The surface this binder covers is a largely greasy stretch of neighboring helices, edged with charged side chains, on an Imm6 family immunity protein from Bacillus haynesii. The binder is a three-helix miniprotein of 70 residues.

Target sequence: MDNIFLDNLKDEVKVGFVLTVAERVFSVISKDDERYPEGREALNKSWLWVESYAVTGDDLYELIDDNADFTGISEFAEEEEDLNIARLWSLLVDAVAYTSWEAYKKRKSKIFTTSVRGY

Starting binder: KKTIKEAFIELFKLIEAKADDEINEAIEKFLNPDDDEDDEDLSEELLSLVIDKAPDEISKYASFFSPIFN

Predicted structure:
Amino acid sequence: MDNIFLDNLKDEVKVGFVLTVAERVFSVISKDDERYPEGREALNKSWLWVESYAVTGDDLYELIDDNADFTGISEFAEEEEDLNIARLWSLLVDAVAYTSWEAYKKRKSKIFTTSVRGY
Amino acid sequence: KKTIKEAFIELFKLIEAKADDEINEAIEKFLNPDDDEDDEDLSEELLSLVIDKAPDEISKYASFFSPIFN
């Protein structure tokens, strides 16, 4: 059975399920946590890709680990001493990384289409 | 118009209401692992399960997703 058409449509849906799980897990982290705004931004940008492709895979990757500034939500997972909390941040990192990967795959097709049409 | 995020959040509330859903069980295990379980891959395991199950959930709820992705 050939699911190629469903697989293409399902890529954004797969990301949607991953992000929904990430939202459920992120809800355990206190809104008063000083790290909360960066996690919220990472999820919001990931949803923006699902909604409209308005961010790139690079934009999303920088939210995880900005090598130039040694910042990003991956440091929250690495620096956290409570393994139960660290695990929450690790899942967030993995969810955004998955979105970034899907964004890289889709961006190539979107850019090609735009260039061919002369936008 | 309902955003894609809002649609997923509504669907997930329905999934959370099911006591025997595999995704809900996996989330609960992830949030409350055994005390002696030191599995460093728990996040990857949860997300891999979610990705693997997504096609089945899409099929179950196709009418819910169709207006969103038109």

All structures and binding effects here are computed, not measured. Each round makes replacements in the running best and is judged against it. Replaced residues are always the binder's, and the residues they touch are the target's.

Take I4T/L47A/E57L, where I4 rests on target V50 and E51, L47 sits among V18, L91, D94 and A95, and E57 lies against F17. Is predicted binding up, down, or flat? Far down, with no reliable placement of the binder. Alanine probably leaves leucine's hollow unfilled, though the replacements cannot be judged separately.

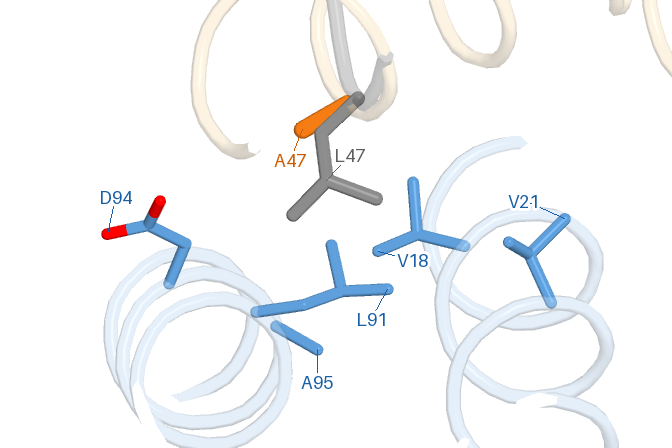
L47A beside target V18, L91, D94 and A95, with the old side chain gray, the new one orange and target residues blue. Only one of the repeated predictions is pictured each time, with dashes for its possible hydrogen bonds; the discussion ignores those that don't recur across predictions.

In K5E/S43T/F69L, K5 forms a salt bridge with target E23 and leans on W47, S43 hydrogen-bonds to D94, and F69 covers L9 and V13. Is this a predicted gain, a loss, or neutral? A large loss, leaving the pose uncertain. One plausible cause is that glutamate turns attraction to E23 into repulsion.

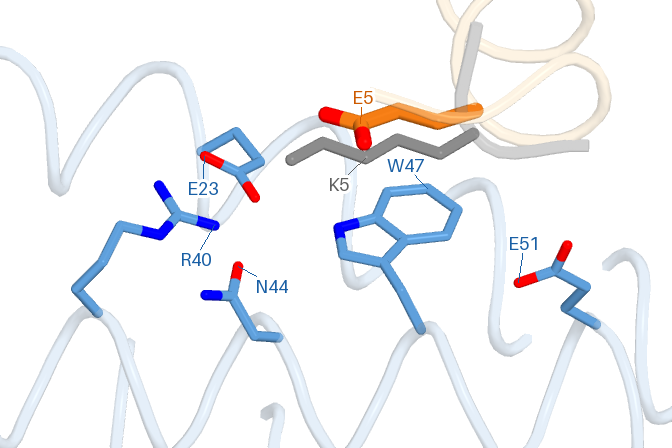
K5E near target E23, R40, W47 and E51.

F8 nestles among target V13, G16, F17 and W47, E57 meets F17, and F69 meets L9 and V13. What happens to modelled binding with F8H/E57P/F69Y? It weakens. H8 keeps only V13, P57 shifts to L9, K10 and V13, and Y69 moves to F5. The smaller, polar histidine may suit this oily site poorly, and proline may disturb the third helix.

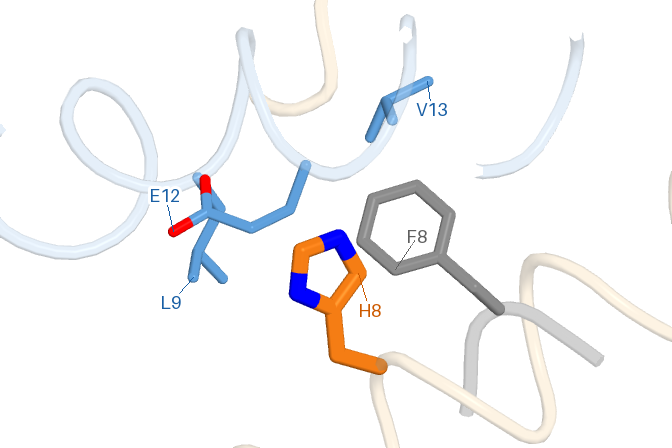
F8H with target L9, E12 and V13, the old binder overlaid on the new pose.

I4N/L47I changes the residue on target V50 and E51, and the leucine among V18, L91, D94 and A95. Does predicted binding rise, fall, or hold? It falls. N4 merely grazes E51, losing the backbone hydrogen bond, and I47 no longer reaches D94. Lost grease at one position or altered branching at the other could be responsible.

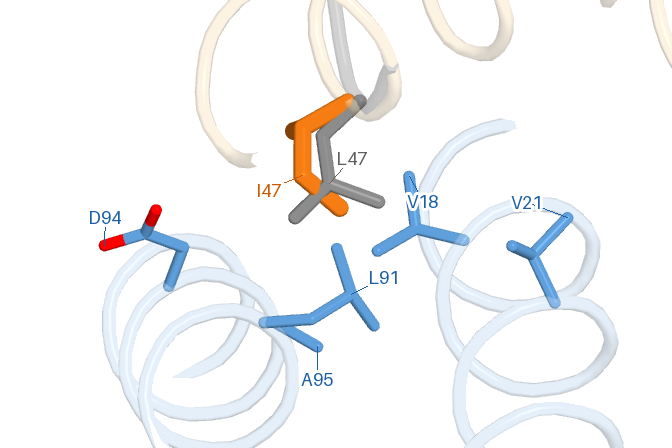
L47I among target V18, V21, L91, D94 and A95.

I23 only brushes target V21, while F30 lies against V25, R87, L88 and L91 and makes a backbone hydrogen bond to R87. Would you call I23T/F30I a gain, a loss, or neutral? A heavy predicted loss, with no dependable pose. Isoleucine likely cannot span the patch that a flat ring covers.

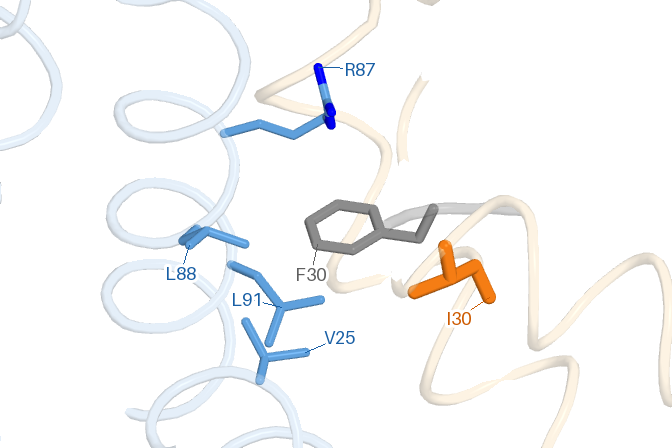
F30I, overlaid on the earlier pose, with target V25, R87, L88 and L91.

What should we expect from E16D/L46V/V50I, given that E16 pairs with target R24, L46 touches V21 and L91, and binder V50 touches F17, V18 and V21? Much weaker predicted binding, and the binder's position becomes unclear. Each replacement adds or removes just one carbon, which suggests that reach and shape matter even when chemistry is conserved.

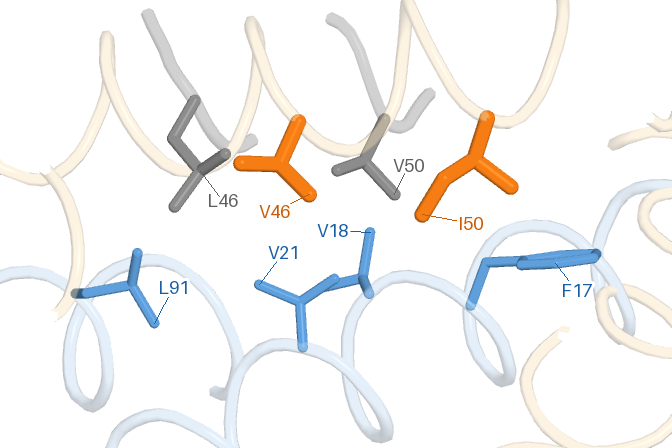
V50I and L46V, overlaid on the earlier pose, with target F17, V18, V21 and L91.

F30V/A54Q/F65V alters the ring beside target V25 and L91, the alanine against K14 and F17, and the ring on V13 and F17. Up, down, or flat? The prediction is sharply down, without a trustworthy complex. Valines presumably leave gaps where rings were, and glutamine may crowd alanine's space.

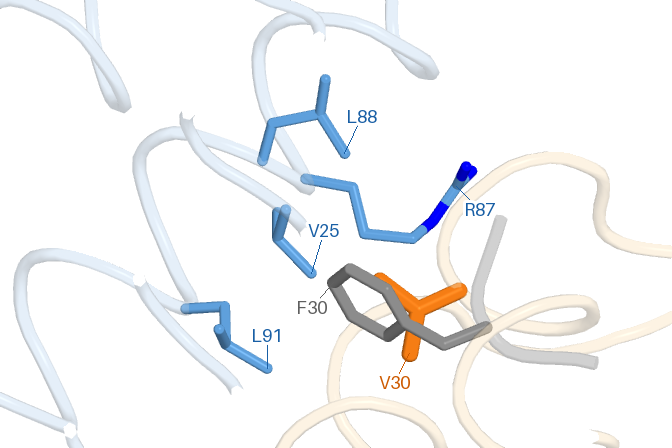
F30V beside target V25, R87, L88 and L91.

In F8M/I9N/V50E, F8 fills the site between target V13 and W47, I9 has no lasting contact, and binder V50 sits on F17, V18 and V21. Gain, loss, or neutral? A large computed loss, and no convincing pose. Burying glutamate against nonpolar residues is a likely cost, since its charge gives up water and finds no partner.

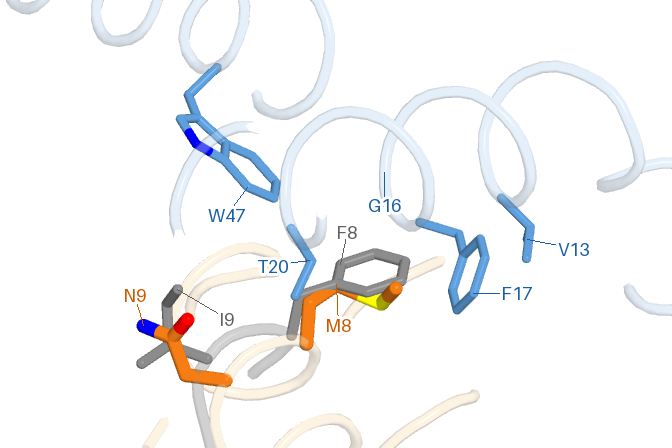
F8M and I9N near target V13, G16, F17, T20 and W47.

K5 pairs with target E23, F30 covers the patch around V25, and L47 lies between V18 and A95. What does K5Y/F30W/L47H do to predicted binding? It gets far weaker, and the model cannot settle on a placement. Tyrosine cannot make the salt bridge, histidine brings polarity into a greasy hollow, and tryptophan may be too bulky.

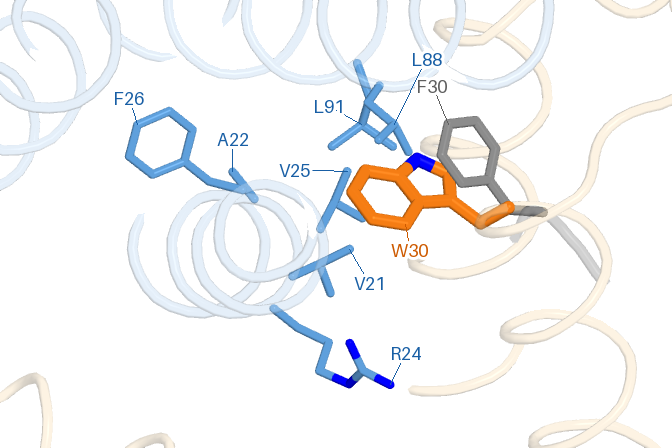
F30W, overlaid on the earlier pose, near target V21, R24, V25, L88 and L91.

With D38F/E57T, loop residue D38 has no regular partner and E57 lies on target F17. Does predicted binding go up, go down, or stay flat? About flat, so the starting design stays. F38 reaches L83 and T57 keeps F17, while binder F30 loses L88. Small gains and losses around the interface may cancel.

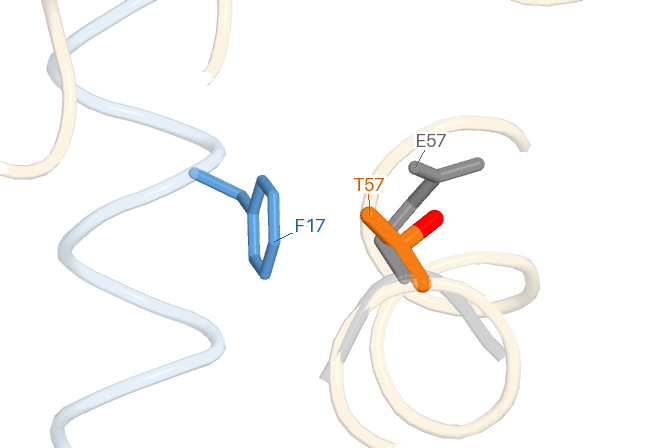
E57T beside target F17.

L31 skims target R24, V28, R87 and L88, L46 rests on V21 and L91, and I51 on V18 and Y98. Is L31F/L46H/I51M a gain, a loss, or neutral? A steep predicted loss, with the pose in doubt. Like valine earlier, histidine may fail to reproduce leucine's fit at position 46, though neither was tried alone.

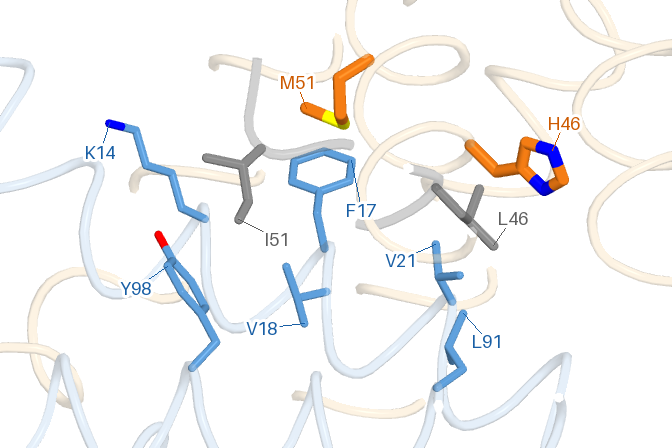
I51M and L46H, overlaid on the earlier pose, with target V18, V21, L91 and Y98.

D35P/D39P/S66I replaces a loop residue and two residues in the third helix, none in steady contact with the target. What happens to predicted binding? It improves, and this becomes the running best. P39 now lies against L83, A86 and R87, I66 reaches D2 and L6, and P35 stays clear. Binder S43 adds hydrogen bonds to the target backbone at S90 and L91. The extra coverage may help, as may stiffening by prolines in the loop and near the start of the helix.

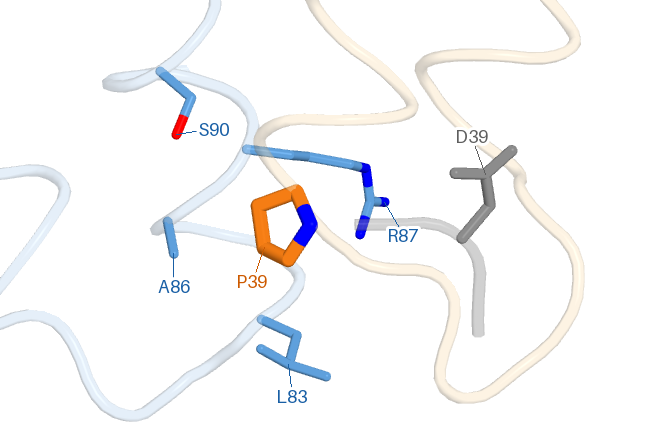
D39P with target L83, A86, R87 and S90, the old binder overlaid on the new pose.

L42 now barely meets target R87, while F69 touches L9, E12, V13 and V50. Is modelled binding after L42I/F69L up, down, or flat? Down. I42 has no steady contact, L69 retains only L9, and binder I4 loses its backbone hydrogen bond to E51. Leucine seems to cover this edge less fully than phenylalanine.

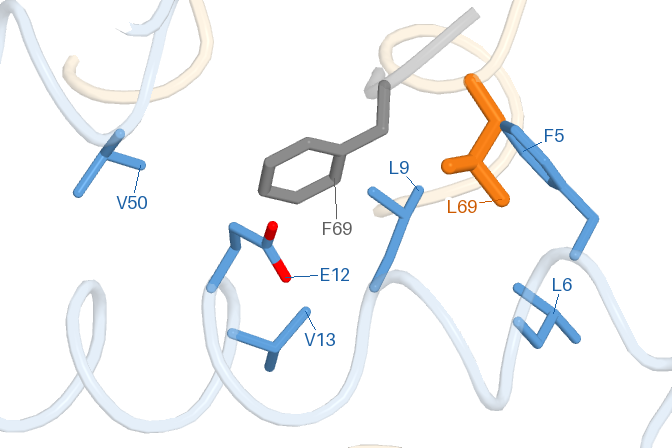
F69L near target L9, E12, V13 and V50.

E16 pairs with target R24, I27 lies on V21 and R24, and S43 hydrogen-bonds to S90, L91 and D94. How would you label E16Y/I27V/S43Y: gain, loss, or neutral? A major predicted loss, with no credible pose. The salt bridge is forfeited, and tyrosine probably cannot fit where serine approaches the target backbone so closely.

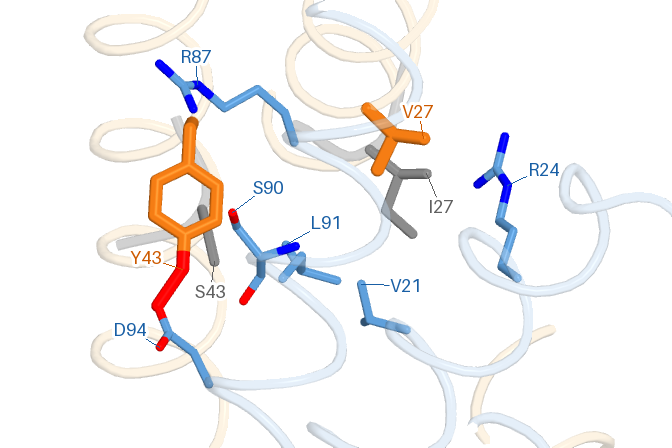
S43Y and I27V with target V21, R24, S90, L91 and D94.

E57 lies on target F17, and I58 on K10 and V13. What follows from E57L/I58H? Predicted binding improves, giving a new running best. L57 keeps F17, while H58 holds only V13. No contact is added, but leucine may suit the aromatic ring better than a charged side chain does. E57L also appeared in the first round, so that loss probably came from its companions.

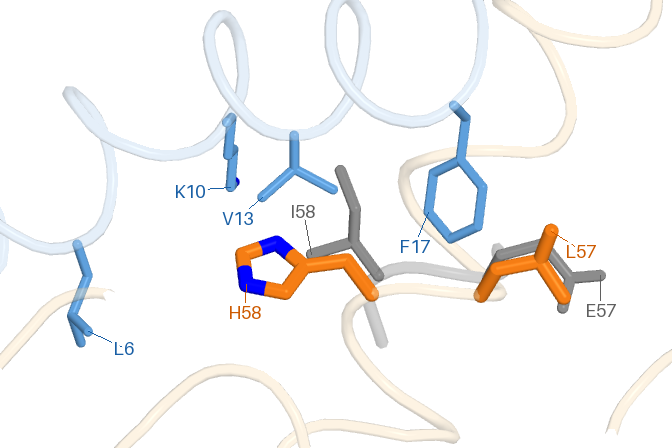
I58H and E57L near target L6, K10, V13 and F17.

A19G/S59E/P67E changes a loop residue and two in the third helix, all without stable target contacts. Up, down, or flat? Predicted binding is up, and these replacements are kept. The new residues make no steady contacts either, although binder F12 gains F17. The contacts hardly explain the result; glycine may ease the turn, and removing proline may steady the helix.

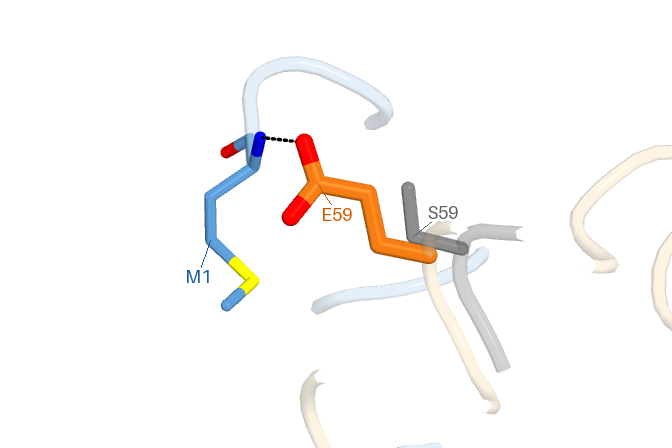
S59E with target M1.

In F8M/P55W, F8 sits among target V13, G16, F17 and W47, and P55 rests on K14. Gain, loss, or neutral? A predicted loss. M8 lets go of V13, W55 moves to F5, D7 and L9, and binder P39 loses L83 and A86. Methionine may fill the site less well, or the bulky tryptophan may shift the binder.

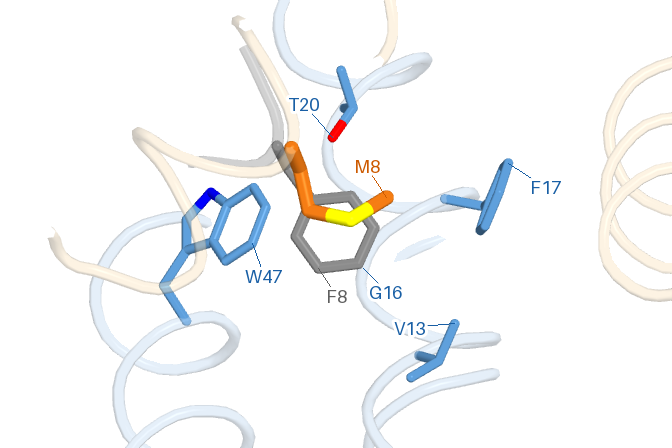
F8M among target V13, G16, F17, T20 and W47.

The best design overall carries D35P/D39P/S66I, E57L/I58H and A19G/S59E/P67E. It is predicted to bind far better than the start, with a confidently modelled interface.

Final binder: KKTIKEAFIELFKLIEAKGDDEINEAIEKFLNPDPDEDPEDLSEELLSLVIDKAPDLHEKYASFFIEIFN

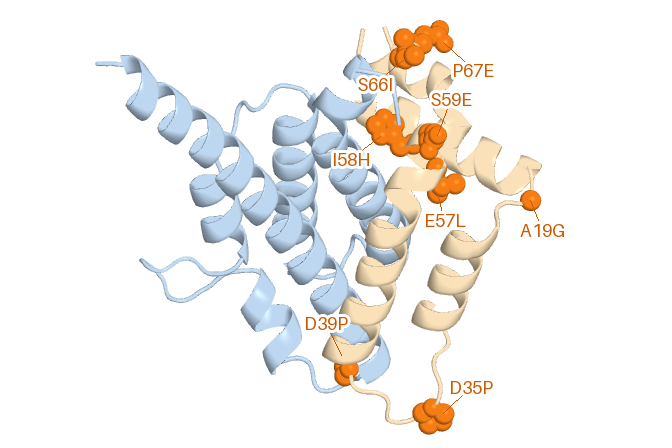
The final complex, with the target pale blue, the binder pale orange and side chains that differ from the start as orange spheres.

What, then, does this target want? The predictions favor a closely fitted nonpolar core over target V13, F17, V18, V21 and L91. On the binder, that means phenylalanine at 8, 12, 30, 65 and 69, leucine at 46 and 47, valine at 50, and isoleucine at 4, 27 and 51. Around it they favor binder K5 paired with target E23, binder E16 paired with target R24, and a small serine at 43 bonding to target D94.

The predicted gains come from the margins and the binder's own framework, in designs with proline at 39 against target L83, A86 and R87, and leucine at 57 on target F17. Because replacements always came in groups, credit and blame for any single one remain inferences. With that caution, the predictions argue against shrinking the aromatic anchors, putting polar or charged groups into the core, breaking the salt bridges, crowding binder positions 43 and 54, and assuming that one greasy side chain can stand in for another.